The starting design was a 64-residue minibinder that laid a sheet of five strands against its target, a NUDIX domain-containing protein from Promineifilum sp.

Target sequence: MNAQMPEAWKVRLSRLVRRRPFNFLLALAVNLIVPRQRLGAALVTFNSDEEVLLLRHVFRPANPWGLPGGWLDRNESPSDCLKRELLEETGLQVDLGPPLLASYISPPSHVVIAYLGWLRPGRMNFSGEILEACWFPLDRLPEPLWPFNHQAIAAGLDVIRSTPQRAAARMDEGRQPA

Starting binder sequence: MNYTYDIEIREYPDPKTGDLEKNVFITRTDDDGNTTQVILFTKDGKAYLLVIDPDGDYFLAKLN

Backbone model:
């Protein structure tokens, strides 16, 4: 029989870790220590001139311009989040299309999902958090603008250009506010 | 009860690293319009699985 003294303590340690009370306590500790990830949703929407809607935020002085959207509330789908946020921020209803881009962003650690969508016709009424909304030509986007927004806009443009009949029909159904 | 599935697959270069990041979106819709979204995506050499149920409850798993 070989002398396996160092291996014997390894066997004992592995058996201790497998015990049910230890596994439960480890799982509990991981759930208490691992930070929960915030989830955000953003809307890419174009008018008939292929200009993208951006909102200017009151409380973001370093990066005031961004895609419409916000944080998901508890037990809120991304589509419900975008419908709520657009109604709160602009007073408009939105019809959602396909997802465009998902990314992990840190710091702070969060996940953002961008969706293509179309605003229903109407006049905008801004919440107190929004200074203004503007349609920007894609060659004249404001600076600074987070790289995620640039990539989401590019993905949205690829989609509407790949299905121009469908995109054009939806844009023509309503006039966009100037 | 039937389900429809919409699948979107996209790639984009990370603007800082040039690495090709991948997104796979699977949206399952039931006959009542309830959706489940499953999203596999990469960032900075890591892969993530995000599942969002019809009620908006979700979990995120880091795969590597």
């Amino acid at each position: 029989m070989n002398a396996q003294m160092p291996e014997a303590w390894k066997v004992r340690l592995s058996r201790l870790v497998r015990r049910r009370p230890f596994n439960f306590l480890l799982a509990l500790a991981v759930n208490l220590i691992v930070p929960r990830q915030r989830l955000g949703a953003a809307l890419v929407t174009f008018n008939s001139d292929e200009e993208v809607l951006l909102l200017r935020h009151v409380f973001r002085p370093a990066n005031p311009w961004g895609l419409p959207g916000g944080w998901l509330d508890r037990n809120e789908s991304p589509s419900d989040c975008l419908k709520r946020e657009l109604l709160e921020e602009t007073g408009l209803q939105v019809d959602l299309g396909p997802p465009l881009l998902a990314s992990y962003i840190s710091p702070p650690s969060h996940v953002v999902i961008a969706y293509l969508g179309w605003l229903r016709p109407g006049r905008m009424n801004f919440s107190g958090e929004i200074l203004e909304a503007c349609w920007f030509p894609l060659d004249r986007l404001p600076e600074p603008l987070w790289p995620f927004n640039h990539q989401a806009i590019a993905a949205g443009l690829d989609v509407i250009r790949s299905t121009p009949q469908r995109a054009a029909a939806r844009m023509d159904e309503g006039r966009q506010p100037a | 009860m039937n389900y429809t599935y919409d699948i979107e697959i996209r790639e984009y270069p990370d603007p800082k690293t040039g690495d090709l990041e991948k997104n796979v979106f699977i949206t399952r819709t039931d006959d009542d319009g309830n959706t489940t979204q499953v999203i596999l995506f990469t960032k900075d050499g890591k892969a993530y699985l995000l599942v969002i149920d019809p009620d908006g409850d979700y979990f995120l798993a880091k795969l590597n």

The binder's first three strands met the target strand running from P98 to Y104, with binder R10 and N23 hydrogen bonding to its backbone and binder F25 and F41 resting against it. The fourth and fifth strands reached target Q37, L39 and P78, while a binder loop approached the helix bearing target Q151.

All structures and outcomes here came from computed predictions of the interface, with no affinity measured. Each variant was compared with the reference, meaning the best design up to that point.

## Variant 1: F25L and K43F

Binder F25, on the second strand, lay across target P99, L100, L101 and A102, and binder K43, on the third, leaned on target Y104. With F25L and K43F together, the variant was predicted to bind worse, and the starting design remained the reference.

F43 still met Y104, but L25 no longer reached A102, and binder R10 lost its hydrogen bond to the target's P99 backbone despite gains nearby. Leucine may have covered this stretch less well than a broad ring, though either edit could have been responsible.

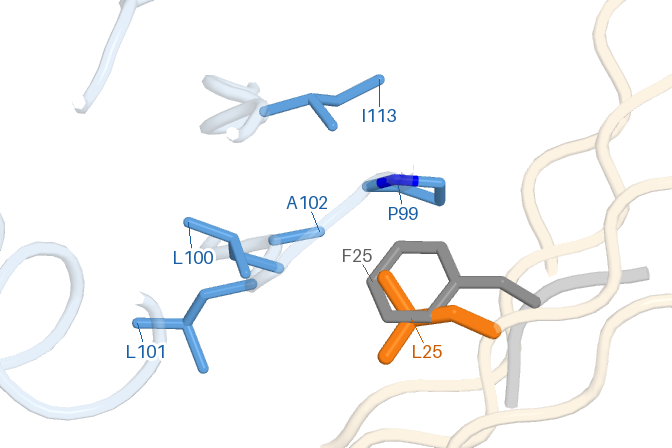
F25L is shown beside target P99 to A102 and I113, with the old side chain gray, the new one orange and target residues blue. Dashes in these pictures mark polar contacts in a single prediction; a bond that most other predictions lack is treated as absent in the text.

## Variant 2: P13K and G56N

The backbone of binder P13, on the first strand, hydrogen bonded to target Q151, while binder G56, on the fifth, only grazed the target loop of N75, E76 and S77. The pair P13K and G56N was predicted to be advantageous and became the reference.

K13 made no lasting contact, but N56 settled against that loop and hydrogen bonded to the N75 backbone. The backbone of binder D55 also gained a bond to N75. A small polar side chain suits such a polar surface, so G56N was the likelier contributor, although it was not tested alone.

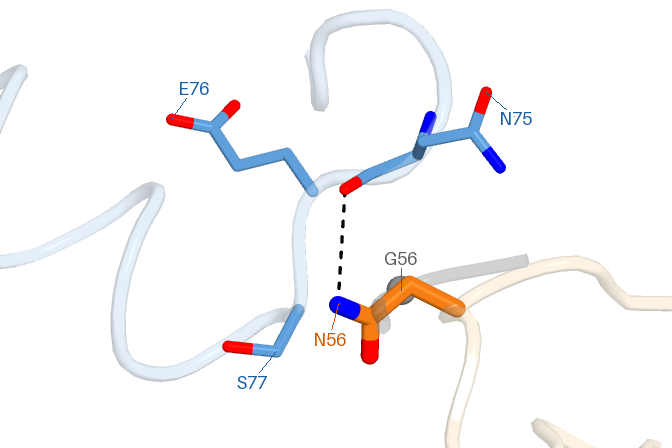
G56N is shown with target N75, E76 and S77.

## Variant 3: N23V

On the second strand, binder N23 touched target A102 and hydrogen bonded to its backbone. The edit N23V was predicted to be damaging and was dropped.

V23 rested against target L101 instead. Valine has no side-chain donor or acceptor, so the new nonpolar contact probably failed to make up for the lost hydrogen bond.

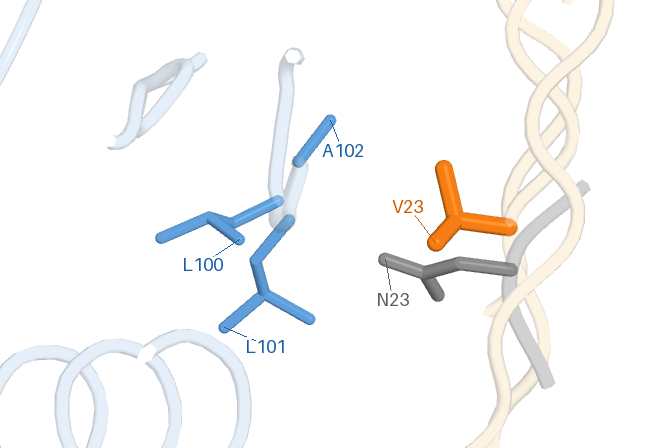
N23V appears alongside target L100, L101 and A102.

## Variant 4: I52F and D57P

Binder I52, on the fourth strand, sat against target P78, and binder D57, on the fifth, brushed target N75. Predicted binding was worse with I52F and D57P, so neither was kept.

F52 reached target L39, L72 and I113 as well as P78, and P57 met target N75 and E76. However, the binder shifted, and its D55 lost the backbone bond to N75. The bulkier ring or proline's restricted backbone may have disturbed the fit, so broader local contact did not guarantee a better design.

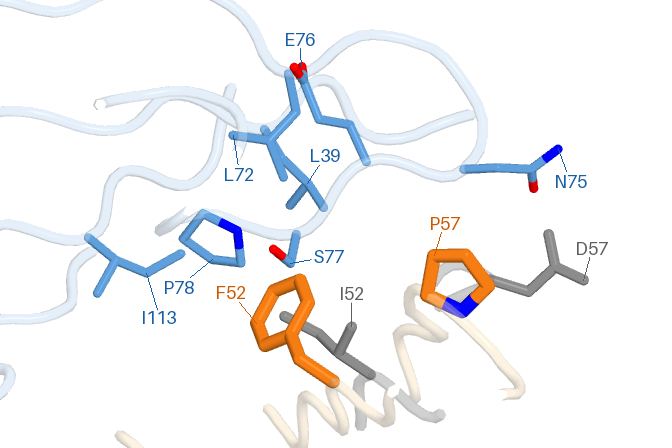
I52F and D57P are drawn among target L39, L72, N75 to P78 and I113.

## Variant 5: L50F and N56H

Binder L50, on the fourth strand, touched target L39, while binder N56 held the loop from target N75 to S77. The variant carrying L50F and N56H was predicted to bind far worse and was set aside.

F50 added contact with target I113. H56 hydrogen bonded to target D80 but left the loop, and the bond from binder D55 to target N75 disappeared too. Losing that polar attachment was a plausible cause, though crowding by F50 could not be excluded.

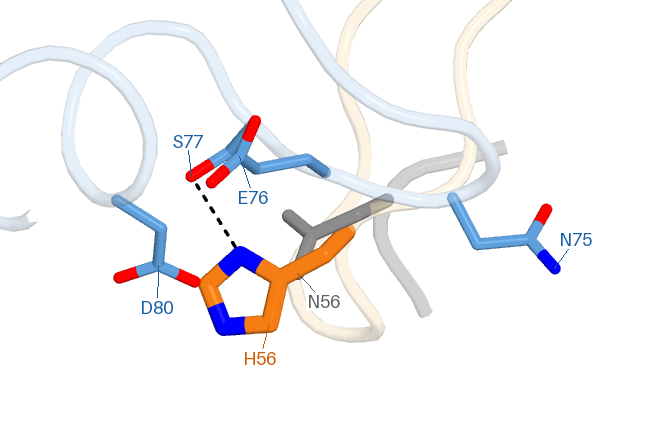
N56H is shown with target N75, E76, S77 and D80.

## Variant 6: P15I

In the loop after the first strand, binder P15 rested against target Q151. The single edit P15I was predicted to improve binding, and this variant became the reference.

I15 lay against both H150 and Q151 of the target helix, and its backbone hydrogen bonded to Q151. Unlike proline, isoleucine has a backbone NH and allows the loop more conformations, which may have helped it fit. Farther away, binder K43 gained hydrogen bonds to target S103 and the Y104 backbone.

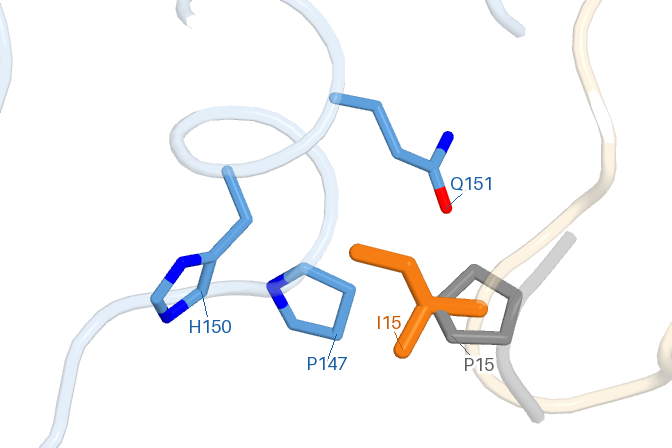
P15I is drawn next to target P147, H150 and Q151.

## Variant 7: E8I and L60F

Binder E8, on the first strand, lay by target P98 and P99, and binder L60, on the fifth, touched target Q37 and V111. Combining E8I and L60F gave a variant predicted to bind better, and both edits were carried forward.

I8 kept only the P99 contact, placing a nonpolar side chain where a charged one had faced proline rings. F60 retained the leucine's partners and extended to target Y104. Either change could have improved the nonpolar fit, and their contributions were not separated.

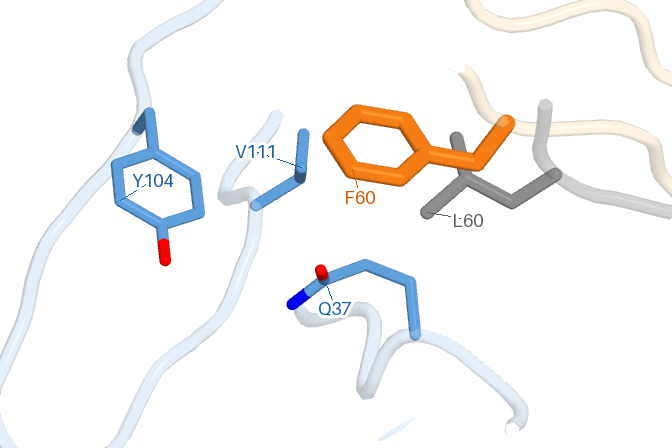
L60F is shown with target Q37, Y104 and V111.

## Variant 8: D57E

In the new reference, binder D57 formed a salt bridge with target R36. Lengthening it with D57E was predicted to be tolerated, with no clear gain, so aspartate stayed.

E57 lost the salt bridge and made only glancing contact with target N75. That pairing apparently contributed little, perhaps because water competes well for charges at the edge of an interface.

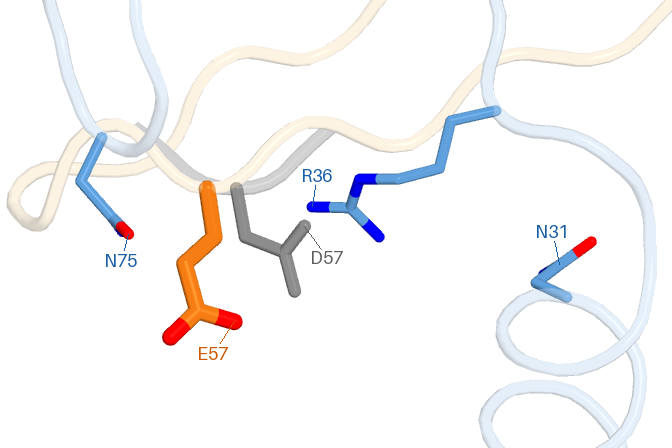
D57E appears with target N31, R36 and N75.

## Variant 9: D6L and Y48L

Binder D6, on the first strand, had no persistent partner on the target, whereas binder Y48, on the fourth, leaned on target Y104. Together, D6L and Y48L were predicted to be severely damaging and were discarded.

The binder could no longer be placed reliably, so no new contacts could explain the result. This variant alone could not distinguish the loss of an aromatic contact from an indirect effect of replacing the aspartate.

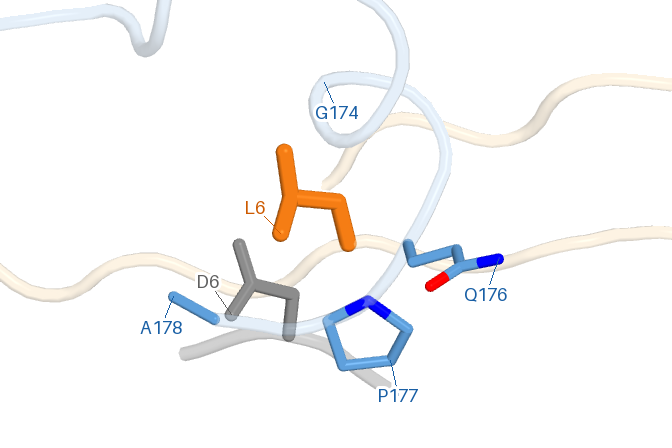
D6L is drawn with target G174, Q176, P177 and A178.

## Variant 10: N23R and Y58R

Binder N23 hydrogen bonded to the backbone of target A102. Binder Y58, on the fifth strand, lay against target R36, Q37 and L39 and bonded to the Q37 backbone. With N23R and Y58R, the design was predicted to bind far worse, and the reference stood.

The model gave no trustworthy arrangement of the complex. Both edits replaced side chains that bonded to target backbone, and R58 would have brought positive charge near target R36. Either substitution might have accounted for the decline.

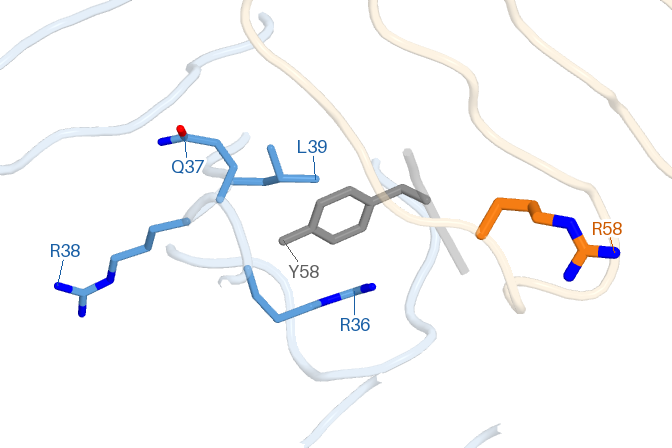
Y58R is shown with target R36, Q37, R38 and L39, with the variant laid onto the earlier design's pose.

## Variant 11: I39L

Binder I39, on the third strand, sat against target I113. Its replacement by an isomer, I39L, was predicted to weaken binding and was not adopted.

The leucine still touched I113, while the distant backbone bond from binder I15 to target Q151 was lost. The local contacts did not explain the outcome. Isoleucine's branch close to the backbone favors strands and may have held the sheet in a better shape.

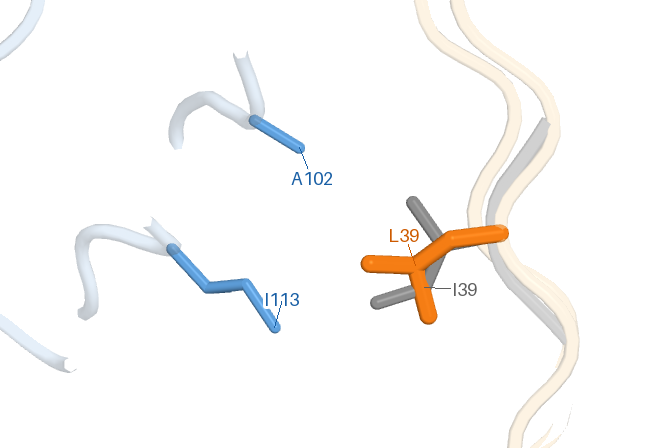
I39L is shown near target A102 and I113, with the old binder laid onto the new pose.

## Variant 12: K43L

Binder K43 lay along target Y104 and hydrogen bonded to its backbone and to target S103. K43L left predicted binding essentially unchanged, so the reference kept lysine.

L43 preserved the Y104 contact without either hydrogen bond. Those bonds therefore seemed dispensable, with leucine standing in for the nonpolar stem of lysine.

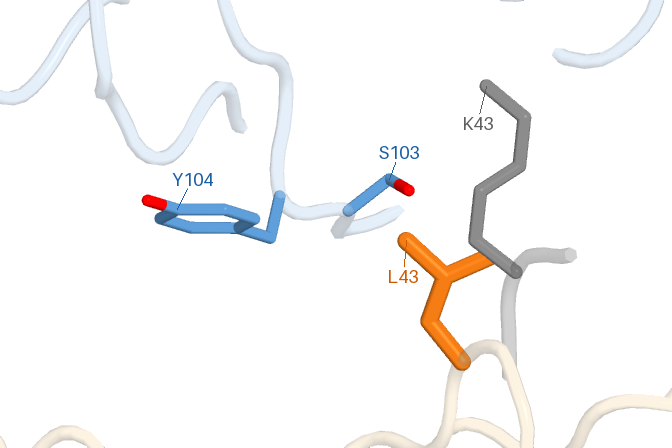
K43L is drawn beside target S103 and Y104.

## Variant 13: D6E and Y12V

Binder D6 had no regular target contact, and binder Y12, on the first strand, touched target L101 and Q151. The edits D6E and Y12V were predicted to be tolerated but were not carried forward.

E6 likewise found no partner, and V12 kept both of the tyrosine's contacts, although binder K43 lost its hydrogen bonds. A small nonpolar side chain appeared sufficient at position 12, at least alongside D6E.

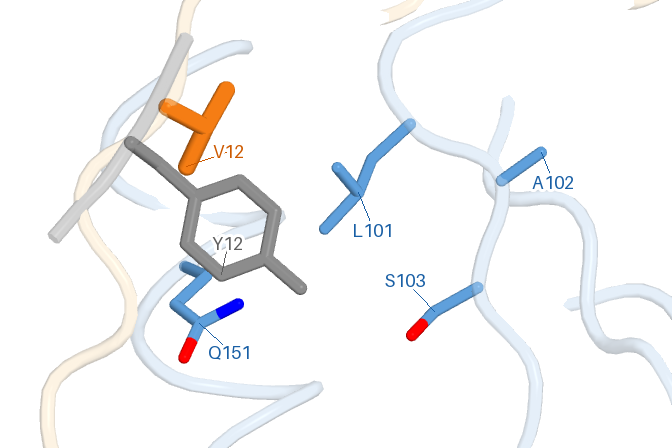
Y12V appears with target L101, A102, S103 and Q151.

## Variant 14: Y12K

The edit Y12K put a charge in place of the binder ring that met target L101 and Q151. This variant was predicted to bind worse, and tyrosine was retained.

K12 made no sustained contact. The neighboring binder loop also lost the I15 bond to target Q151 and the K16 contact with target P147. Since valine had been accepted, position 12 probably needed nonpolar contact with L101 more than a ring.

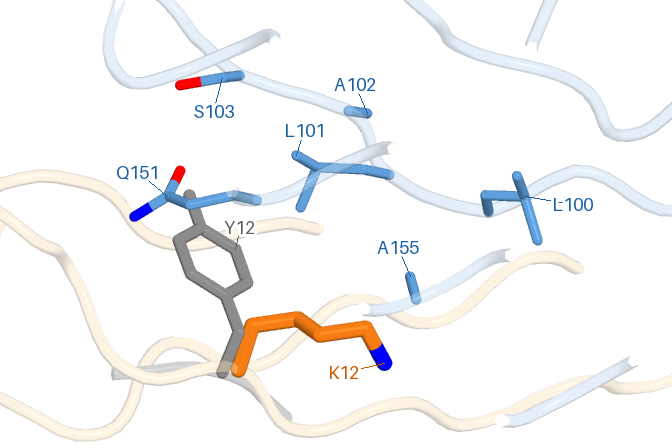
Y12K is shown among target L100 to S103, Q151 and A155.

## Variant 15: Y48L

Y48L, now made alone, replaced the binder tyrosine that leaned on target Y104. The variant was predicted to bind about as well as the reference, which stayed in place.

L48 only skimmed Y104, and binder K43 lost its bond to that residue's backbone, so the ring seemed unnecessary. The large decline in variant 9 thus pointed to D6L or to the combination, for reasons the contacts did not reveal.

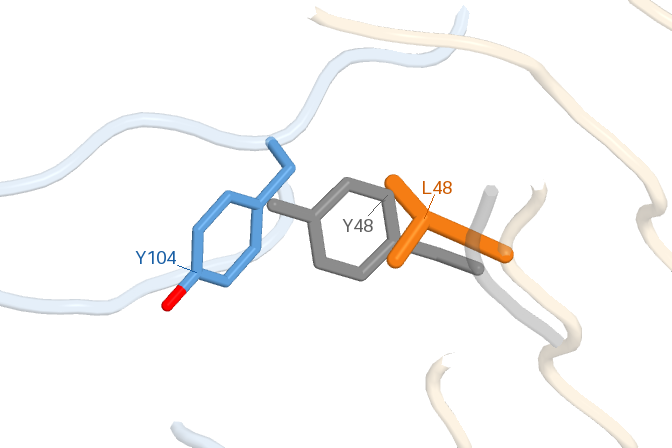
Y48L is drawn next to target Y104.

## Variant 16: F25E

Binder F25 still spanned target P99 to A102. The edit F25E was predicted to be highly damaging and was rejected.

No dependable binding position emerged. Glutamate would have removed the broad ring and placed a charge on a largely nonpolar patch, probably at a high cost in lost hydration.

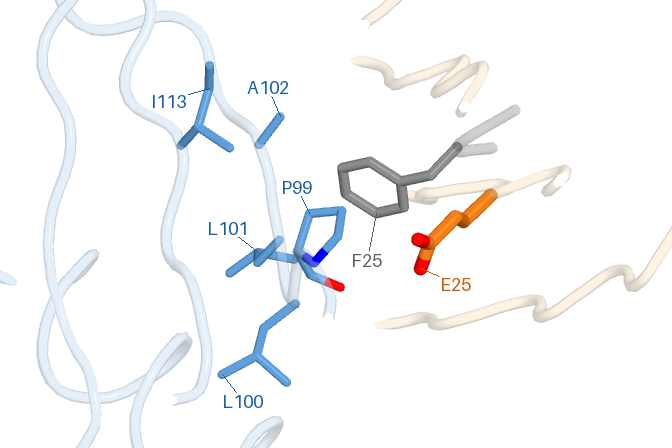
F25E is shown with target P99 to A102 and I113.

## What the target favored

The best design overall was variant 7, carrying E8I, P13K, P15I, G56N and L60F. It was predicted to bind far better than the start, with a confidently modelled interface.

Final binder sequence: MNYTYDIIIREYKDIKTGDLEKNVFITRTDDDGNTTQVILFTKDGKAYLLVIDPDNDYFFAKLN

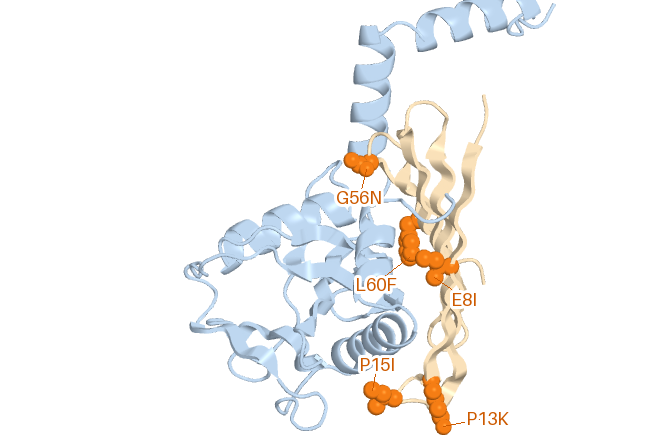
The final complex is shown with the target pale blue, the binder pale orange and the side chains that differ from the start as orange spheres.

The predictions favored nonpolar cover for the target's strands: binder F25 across P99 to A102, tyrosine or valine at binder position 12 against L101, and isoleucine rather than leucine at binder position 39 against I113. Isoleucine at binder position 15 suited the target helix at H150 and Q151. Binder I8 by target P99 and F60 by target Y104 were favored as a pair.

Polar side chains were favored where they could meet target backbone, most clearly binder N23 at A102 and probably N56 at the N75 loop. Binder R10 and Y58 also bonded to backbone, and F41 spanned target A102 to Y104 and V111, but their individual importance was untested. Binder positions 43, 48 and 57 were more forgiving.

The predictions argued against glutamate at binder position 25, lysine at 12 and valine at 23. With less certainty, since these came in paired edits, they also disfavored phenylalanine at 50 or 52, arginine at 23 or 58, histidine at 56, proline at 57 and leucine at 6.